Student: How does an antibody grip a surface that mixes charged side chains, leucines and exposed backbone? The target is a bacterial ArsR-family transcriptional regulator.

Target sequence: MEFDSAISAFSALSQETRLQALRLLVKKGPGGLSAGALAEALGVSAPTMSFHLKELANAGLVLSRKTGRSVIYAADYAGVRALVDFLLADCCQGDPRLCGPYVIKEKQETAV

Starting antibody Fv: VH: QVQLQQSGADLVRPGASVKLSCTASGFDIDDVSMHWVKQRPEQGLEWIGRIQPFLGYAKYAPKFQDKATLTADTSSNTAYLQLSSLTSEDTAVYYCGRILEPNSWGQGTTLTVSS VL: DIVMTQSQKLMSTSVGDRVSITCKASQIVYSDLAWYQQKPGQSPKPLIYLASNRYTGVPDRFTGSGSGTDFTLTINNVQSDDLADYFCLQSYSSVFTFGAGTKLELK

Co-folded model of the target and the binder:
């Protein structure tokens, strides 16, 4: 992830409703939620929710798909992972005492 | 059917704390924001705050930041409003509910703070 | 905080009249404004959301209008059942605020 992309993503998350929406979508999973369901869950109007979802999408943090007449939003897990990896790249020389569960662990693969 | 059942009327002394409850049926409180509203006798409505139980996030009006604590227990589908350091200014009816679309309100809990 | 001003605290009317209750926001709230009705001893009852949309079961004699900062609830053909307190609520800010209310009573 480029530095400018990380700035864009953090700027998009530096707002209460957008941060809540991303967290809710991450926990909900790839099936996602409609803008209306997100609006109800977060106690905001549908127009306000749609504006925030557009901001999150533009920052590479959510994806949308059309299902019939509904638009379903889901976390862009690749985008979210890239942002976390950006923050924790070269984290503390790989010391788990400093970065905990986000320490990059090398998996051994057996060549066949 | 959607219902919100609030705890019964309470009479408490100044300086005490109280915890008011709001139990939902017909929907999961994890899926919504639960709001709390105060109404003093013969006065208007004041928004206290909201909680999103799934996220564990609460937002408060500045006036209530040091007075109120919002919590939820998803296993009992119940939201709570705790009020601390009670004074006569806390004598009011307290409502819980969903206050946007859709909209549903509890019946209100009357709190009386008296010496 | 966004201050919601209902300049008329009390309005006197007669059955069959047309009444307009106003609400002014101290900042732009776009259309994130709701109206509530409250009768003595009862919980607030929702009337209008998003400035102009009636909740299910609300008679069409209740009409919401306005956007931005200036909002109006109009009651056509007032009925005795409409005698109540009326409150506006802005939900644009993360901190919601109510107007102080307008009481509607019979002459």
């Amino acid at each position: 992830m480029e530095f400018d992309s990380a700035i864009s993503a953090f700027s998009a998350l530096s707002q209460e409703t957008r941060l809540q929406a991303l967290r809710l979508l991450v926990k909900k999973g790839p099936g996602g939620l409609s803008a209306g369901a997100l609006a109800e869950a977060l106690g905001v109007s549908a127009p306000t929710m749609s504006f925030h979802l557009k901001e999150l999408a533009n920052a590479g943090l959510v994806l949308s798909r059309k299902t019939g007449r509904s638009v379903i939003y889901a976390a862009d897990y690749a985008g979210v992972r890239a942002l976390v990896d950006f923050l924790l790249a070269d984290c503390c020389q790989g010391d788990p005492r400093l970065c905990g569960p986000y320490v990059i662990k090398e998996k051994q693969e057996t060549a066949v | 059917q959607v219902q919100l059942q609030q705890s019964g009327a309470d009479l408490v002394r100044p300086g005490a704390s109280v915890k008011l409850s709001c139990t939902a049926s017909g929907f999961d409180i994890d899926d919504v924001s639960m709001h709390w509203v105060k109404q003093r006798p013969e006065q208007g409505l004041e928004w206290i705050g909201r909680i999103q139980p799934f996220l564990g996030y609460a937002k408060y009006a500045p006036k209530f930041q040091d007075k109120a604590t919002l919590t939820a227990d998803t296993s009992s589908n119940t939201a709570y409003l705790q009020l601390s350091s009670l004074t006569s200014e806390d004598t009011a009816v307290y409502y819980c509910g969903r206050i946007l679309e859709p909209n549903s309100w509890g019946q209100g809990t009357t709190l009386t703070v008296s010496s | 905080d966004i201050v919601m001003t209902q300049s008329q605290k009390l309005m006197s009317t007669s059955v069959g009249d047309r009444v307009s209750i106003t609400c002014k926001a101290s900042q732009i709230v776009y259309s994130d404004l709701a109206w509530y009705q409250q009768k003595p001893g009862q919980s607030p009852k929702p009337l209008i959301y998003l400035a102009s949309n009636r909740y299910t079961g609300v008679p069409d004699r209740f009409t919401g209008s306005g956007s931005g900062t200036d909002f109006t609830l109009t009651i056509n053909n007032v009925q005795s059942d409409d005698l109540a307190d009326y409150f506006c609520l802005q939900s644009y800010s993360s901190v919601f605020t109510f107007g102080a209310g307008t009481k509607l009573e019979l002459k």

Tutor: It has to find polar partners for the groups it strips of water while fitting closely against the greasy ones. All structures and outcomes here come from computation, with nothing measured. H: and L: mark the heavy and light chains, each numbered sequentially, and unprefixed residues belong to the target. Each round is compared with the parent sequence, the best design so far.

Student: What does H:L100H do in CDR-H3?

Tutor: Predicted binding is about the same. Histidine lies against the target's G43 and V44 loop just as leucine does, and the parent sequence stays.

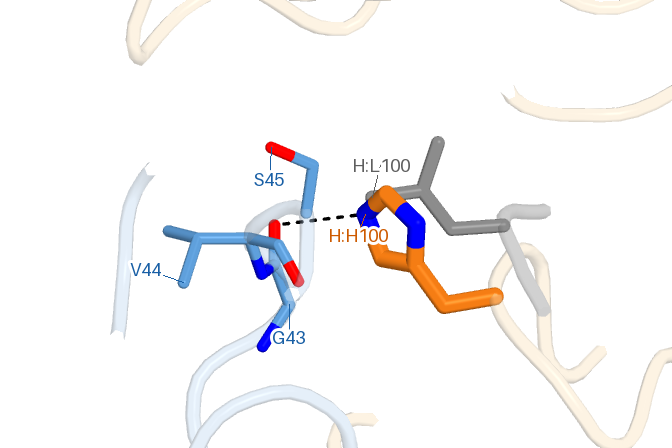
H:L100H beside G43, V44 and S45, with the old side chain gray, the new one orange and target residues blue. In every panel, a dashed line is a polar contact in that particular model; the text goes by what most predictions agree on, which may be fewer bonds.

Student: And H:Y57F in CDR-H2, with L:Y55H in CDR-L2?

Tutor: The pair comes out far behind in the prediction, with no reliable placement on the target. H:Y57 hydrogen-bonds to E16 and rests against E16 and Q20, whereas L:Y55 has no consistent contact. Phenylalanine's missing hydroxyl is a plausible cause, but the two mutations cannot be separated.

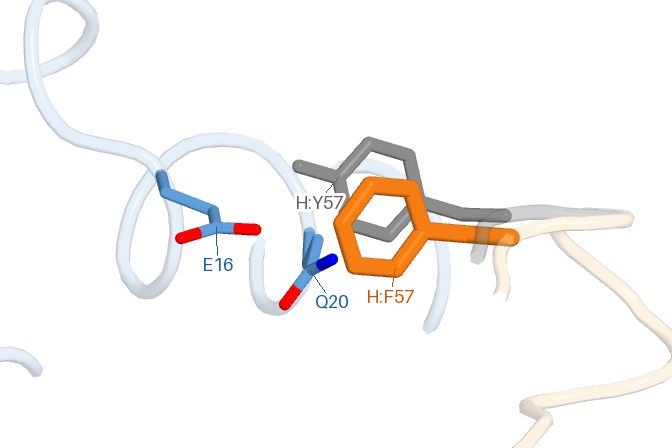
H:Y57F near E16 and Q20.

Student: What about H:P102H in CDR-H3?

Tutor: Computed binding goes up. Proline only leans against E40, while histidine keeps that contact and adds a hydrogen bond. Giving the carboxylate a donor probably explains the gain, and the mutation joins the parent sequence.

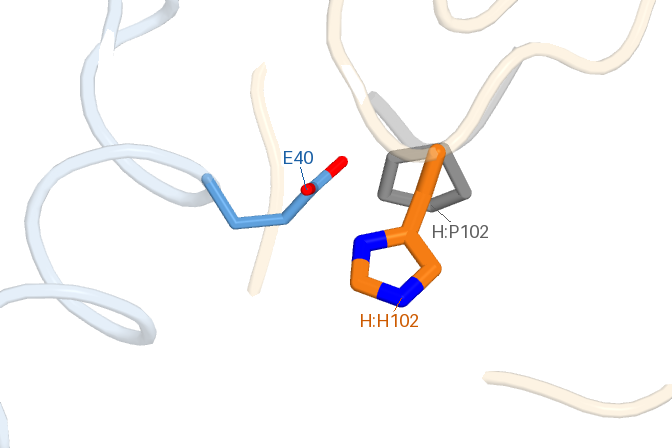
H:P102H near E40.

Student: How does L:L50N fare in CDR-L2?

Tutor: The modelled interaction is essentially unchanged. Leucine sits against P47, while asparagine merely grazes S45, so that nonpolar contact seems to contribute little. Leucine stays.

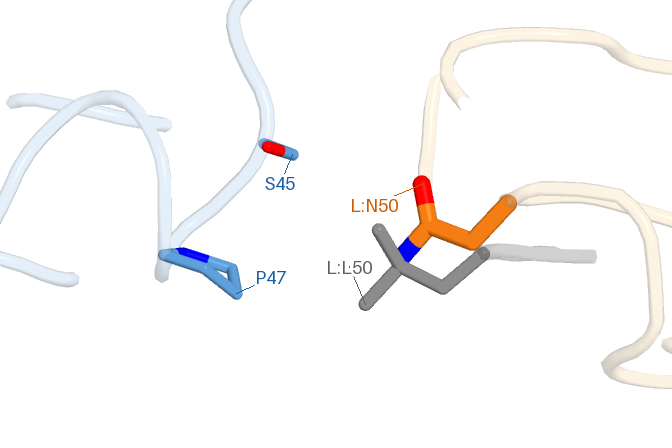
L:L50N near S45 and P47.

Student: What happens with H:Y57V?

Tutor: Predicted binding is weaker. Valine gives up tyrosine's hydrogen bond and packing with E16 and only brushes Q20. The hydrogen bond from L:D32 to T48 also disappears.

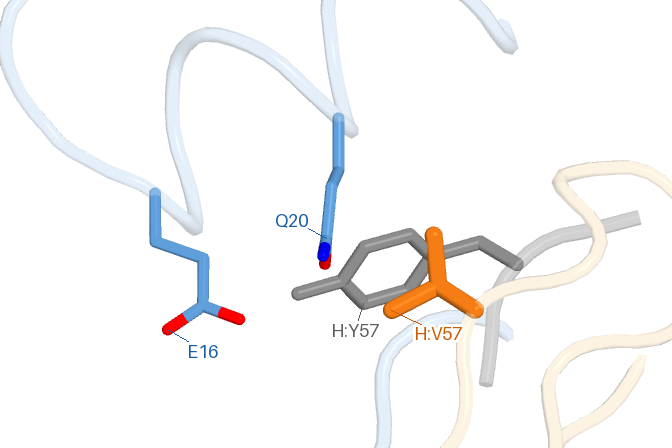
H:Y57V near E16 and Q20.

Student: And H:Y57T?

Tutor: It comes out behind in the prediction too. Threonine has a hydroxyl, but it is apparently too short to deliver it to E16 and only skims Q20.

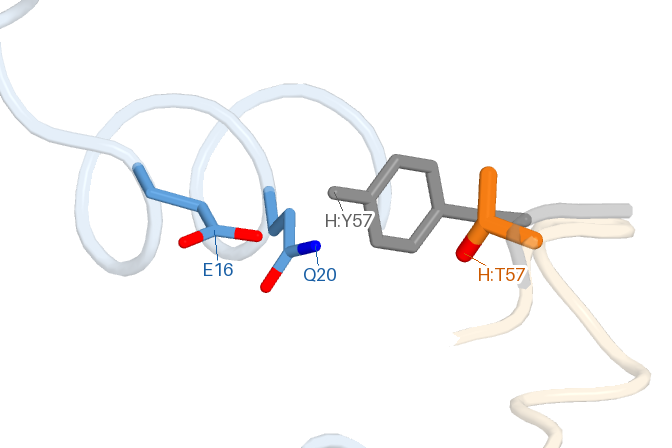
H:Y57T near E16 and Q20.

Student: What about H:Y57S?

Tutor: Computed binding drops sharply, and the complex has no dependable arrangement. Together, these substitutions suggest that tyrosine's ring supplies both packing surface and the reach its hydroxyl needs. The parent sequence keeps H:Y57.

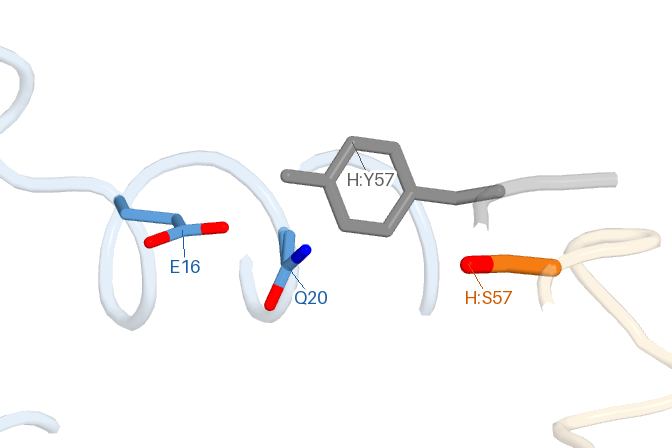
H:Y57S near E16 and Q20.

Student: What does L:D32Y do in CDR-L1?

Tutor: It is expected to hurt badly. Aspartate hydrogen-bonds to S45 and T48, its compact carboxylate suiting their hydroxyls. Tyrosine may be too bulky there, though the variant's placement is too uncertain to tell. Aspartate stays.

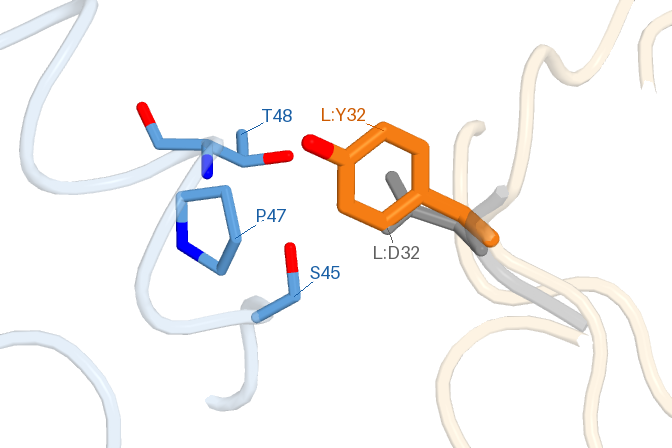
L:D32Y near S45, P47 and T48, with the variant laid onto the earlier design's pose.

Student: What about H:L100H on the current parent sequence?

Tutor: This time predicted binding is stronger, and the mutation is kept. Histidine preserves leucine's packing and now hydrogen-bonds to the backbone of G43 and V44. H:Q52 also gains a bond to A41's backbone, while H:V32 loses its packing against E40. The only sequence difference from the first round is H:P102H, which may help position the loop. A neutral mutation can become useful once its neighbors change.

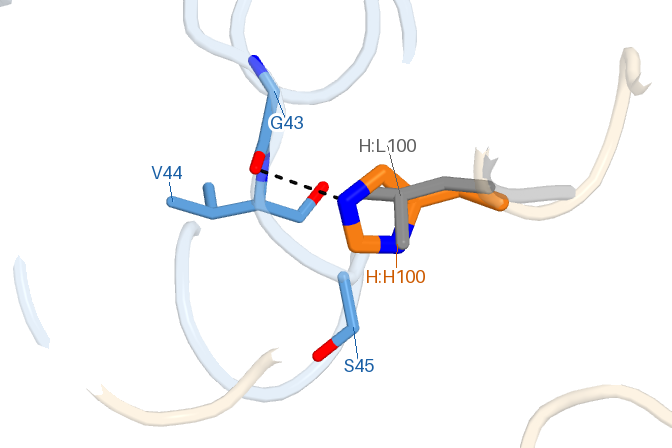
H:L100H beside G43, V44 and S45.

Student: And H:H35Q in CDR-H1, with L:S94T in CDR-L3?

Tutor: The modelled interaction gets stronger, so both are carried forward. H:Q35 only grazes G43, as the histidine does, and L:T94 trades serine's hydrogen bond to E16 for packing against it. H:S33 settles against L42 and H:H100 against S45, but H:S33 loses hydrogen bonds to the A41 and G43 backbone, and H:H100 its bond to V44. Closer packing may outweigh those losses, though neither mutation can take the credit alone.

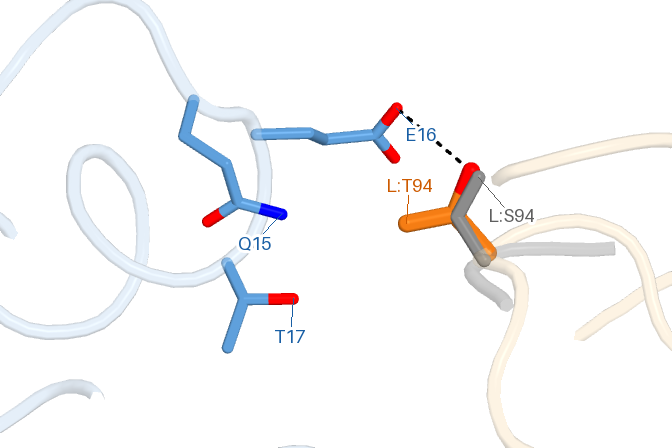
L:S94T near Q15, E16 and T17.

Student: How do H:R50N in CDR-H2 and L:L50I fare together?

Tutor: Computed binding holds about level. Asparagine forfeits arginine's salt bridge to E16, isoleucine contacts S45 as well as P47, and H:I99 comes to rest against G43. Either the bridge is dispensable or the added packing offsets its loss. Neither mutation is kept.

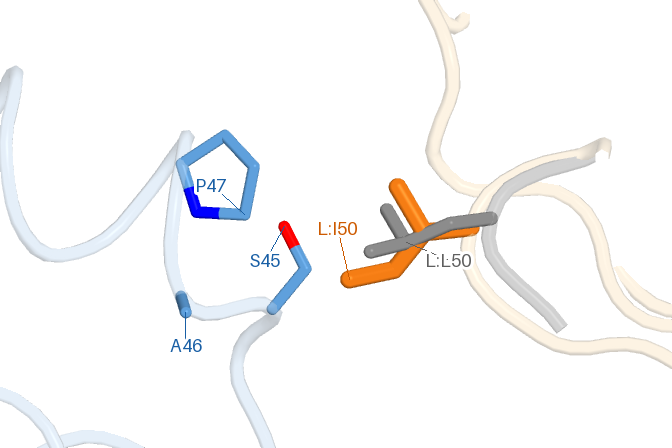
L:L50I near S45, A46 and P47.

Student: What happens with H:S33R in CDR-H1?

Tutor: Predicted binding is far weaker, with no trustworthy docking. Serine lies against L42 while its backbone hydrogen-bonds to the backbone of E40 and A41. So close an approach probably leaves no room for arginine, despite the glutamates nearby.

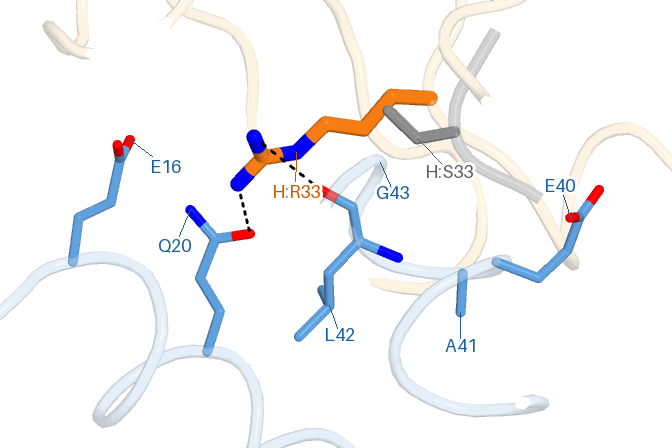
H:S33R near E16, Q20, E40, A41, L42 and G43.

Student: And H:K59V in CDR-H2?

Tutor: The modelled interaction gets much weaker. Lysine lies along E16 and forms a salt bridge with it, whereas short, uncharged valine hardly reaches it. Both length and charge probably matter, and lysine stays.

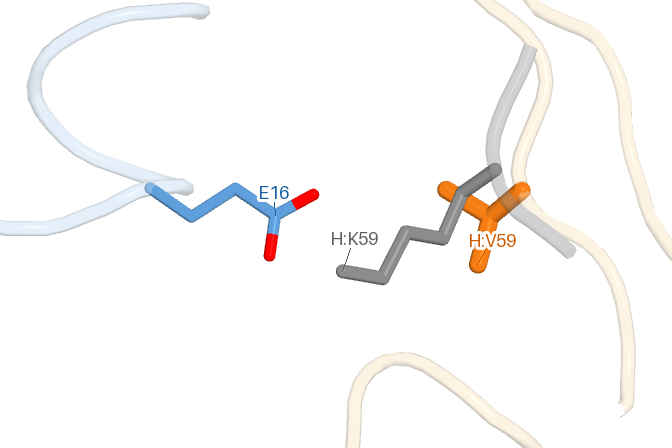
H:K59V near E16.

Student: What about H:V32Y in CDR-H1, with L:D32L?

Tutor: They come out far behind in the prediction, and the binding geometry becomes uncertain. H:V32 has only glancing contact with E40 and A41, though tyrosine might crowd them. Leucine cannot reproduce L:D32's hydrogen bonds to S45 and T48. Either mutation could be responsible, and both are dropped.

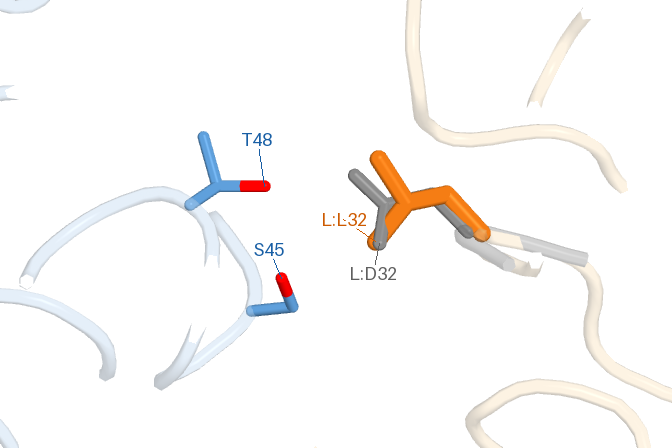
L:D32L near S45 and T48.

Student: What does H:L55I do in CDR-H2?

Tutor: It is expected to make little difference. Both isomers nestle against Q20, R23 and L24, so this helical patch seems to accept either hydrophobic shape. The parent sequence keeps leucine.

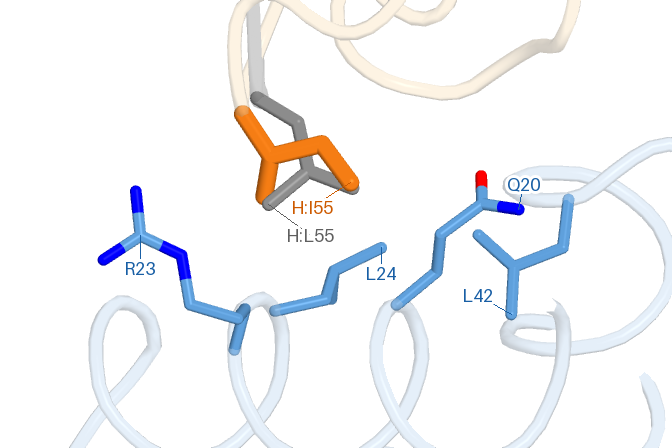
H:L55I near Q20, R23, L24 and L42.

Student: And H:S33G?

Tutor: Computed binding goes down steeply, so serine stays. Glycine retains the backbone bonds to E40 and A41 but loses the L42 contact. New contacts from H:V32 to E40, H:R50 to L42's backbone and H:I99 to G43 do not make up for it. The contacts alone hardly explain so large a drop, and glycine's flexibility may contribute.

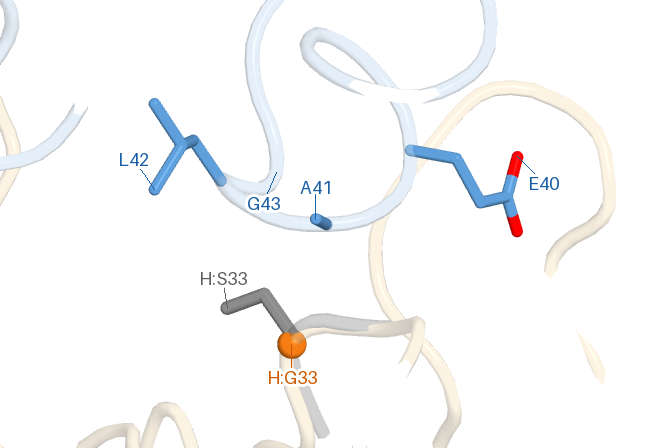
H:S33G near E40, A41, L42 and G43.

Student: Which design is best overall?

Tutor: The one carrying H:P102H, H:L100H, H:H35Q and L:S94T. Its predicted binding is far stronger than the starting antibody's, and its interface is modelled with confidence.

Final sequence: VH: QVQLQQSGADLVRPGASVKLSCTASGFDIDDVSMQWVKQRPEQGLEWIGRIQPFLGYAKYAPKFQDKATLTADTSSNTAYLQLSSLTSEDTAVYYCGRIHEHNSWGQGTTLTVSS VL: DIVMTQSQKLMSTSVGDRVSITCKASQIVYSDLAWYQQKPGQSPKPLIYLASNRYTGVPDRFTGSGSGTDFTLTINNVQSDDLADYFCLQSYSTVFTFGAGTKLELK

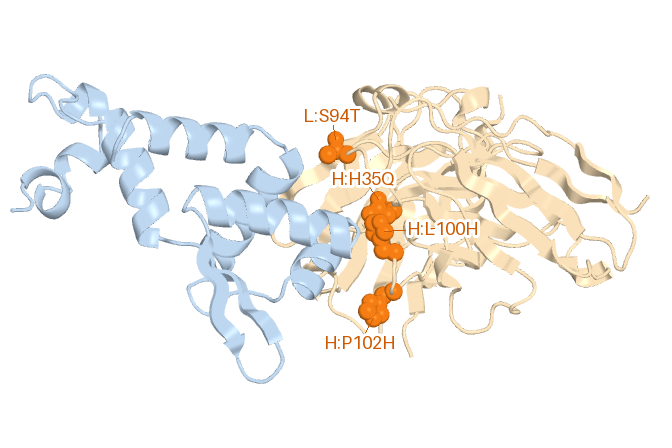
The whole final complex, with the target pale blue, the binder pale orange and side chains that differ from the start as orange spheres.

Student: So what does this target want from a binder?

Tutor: The predictions favor long partners for E16, especially the hydrogen-bonding ring of H:Y57 and the positive charge of H:K59. At E40 they favor a donor, H:H102, alongside the salt bridge from H:R98. The stretch from E40 to S45 suits a small serine at H:33 and, with H:H102 present, histidine at H:100. S45 and T48 suit a compact acceptor, L:D32.

H:F54 and H:L55 cover the helix around L24, although H:F54 is untested. H:55 tolerates isoleucine, and L:50 tolerates asparagine. The changes to avoid, by these predictions, are shortening H:Y57 or H:K59, putting arginine or glycine at H:33, and replacing L:D32 with a bulky, uncharged side chain.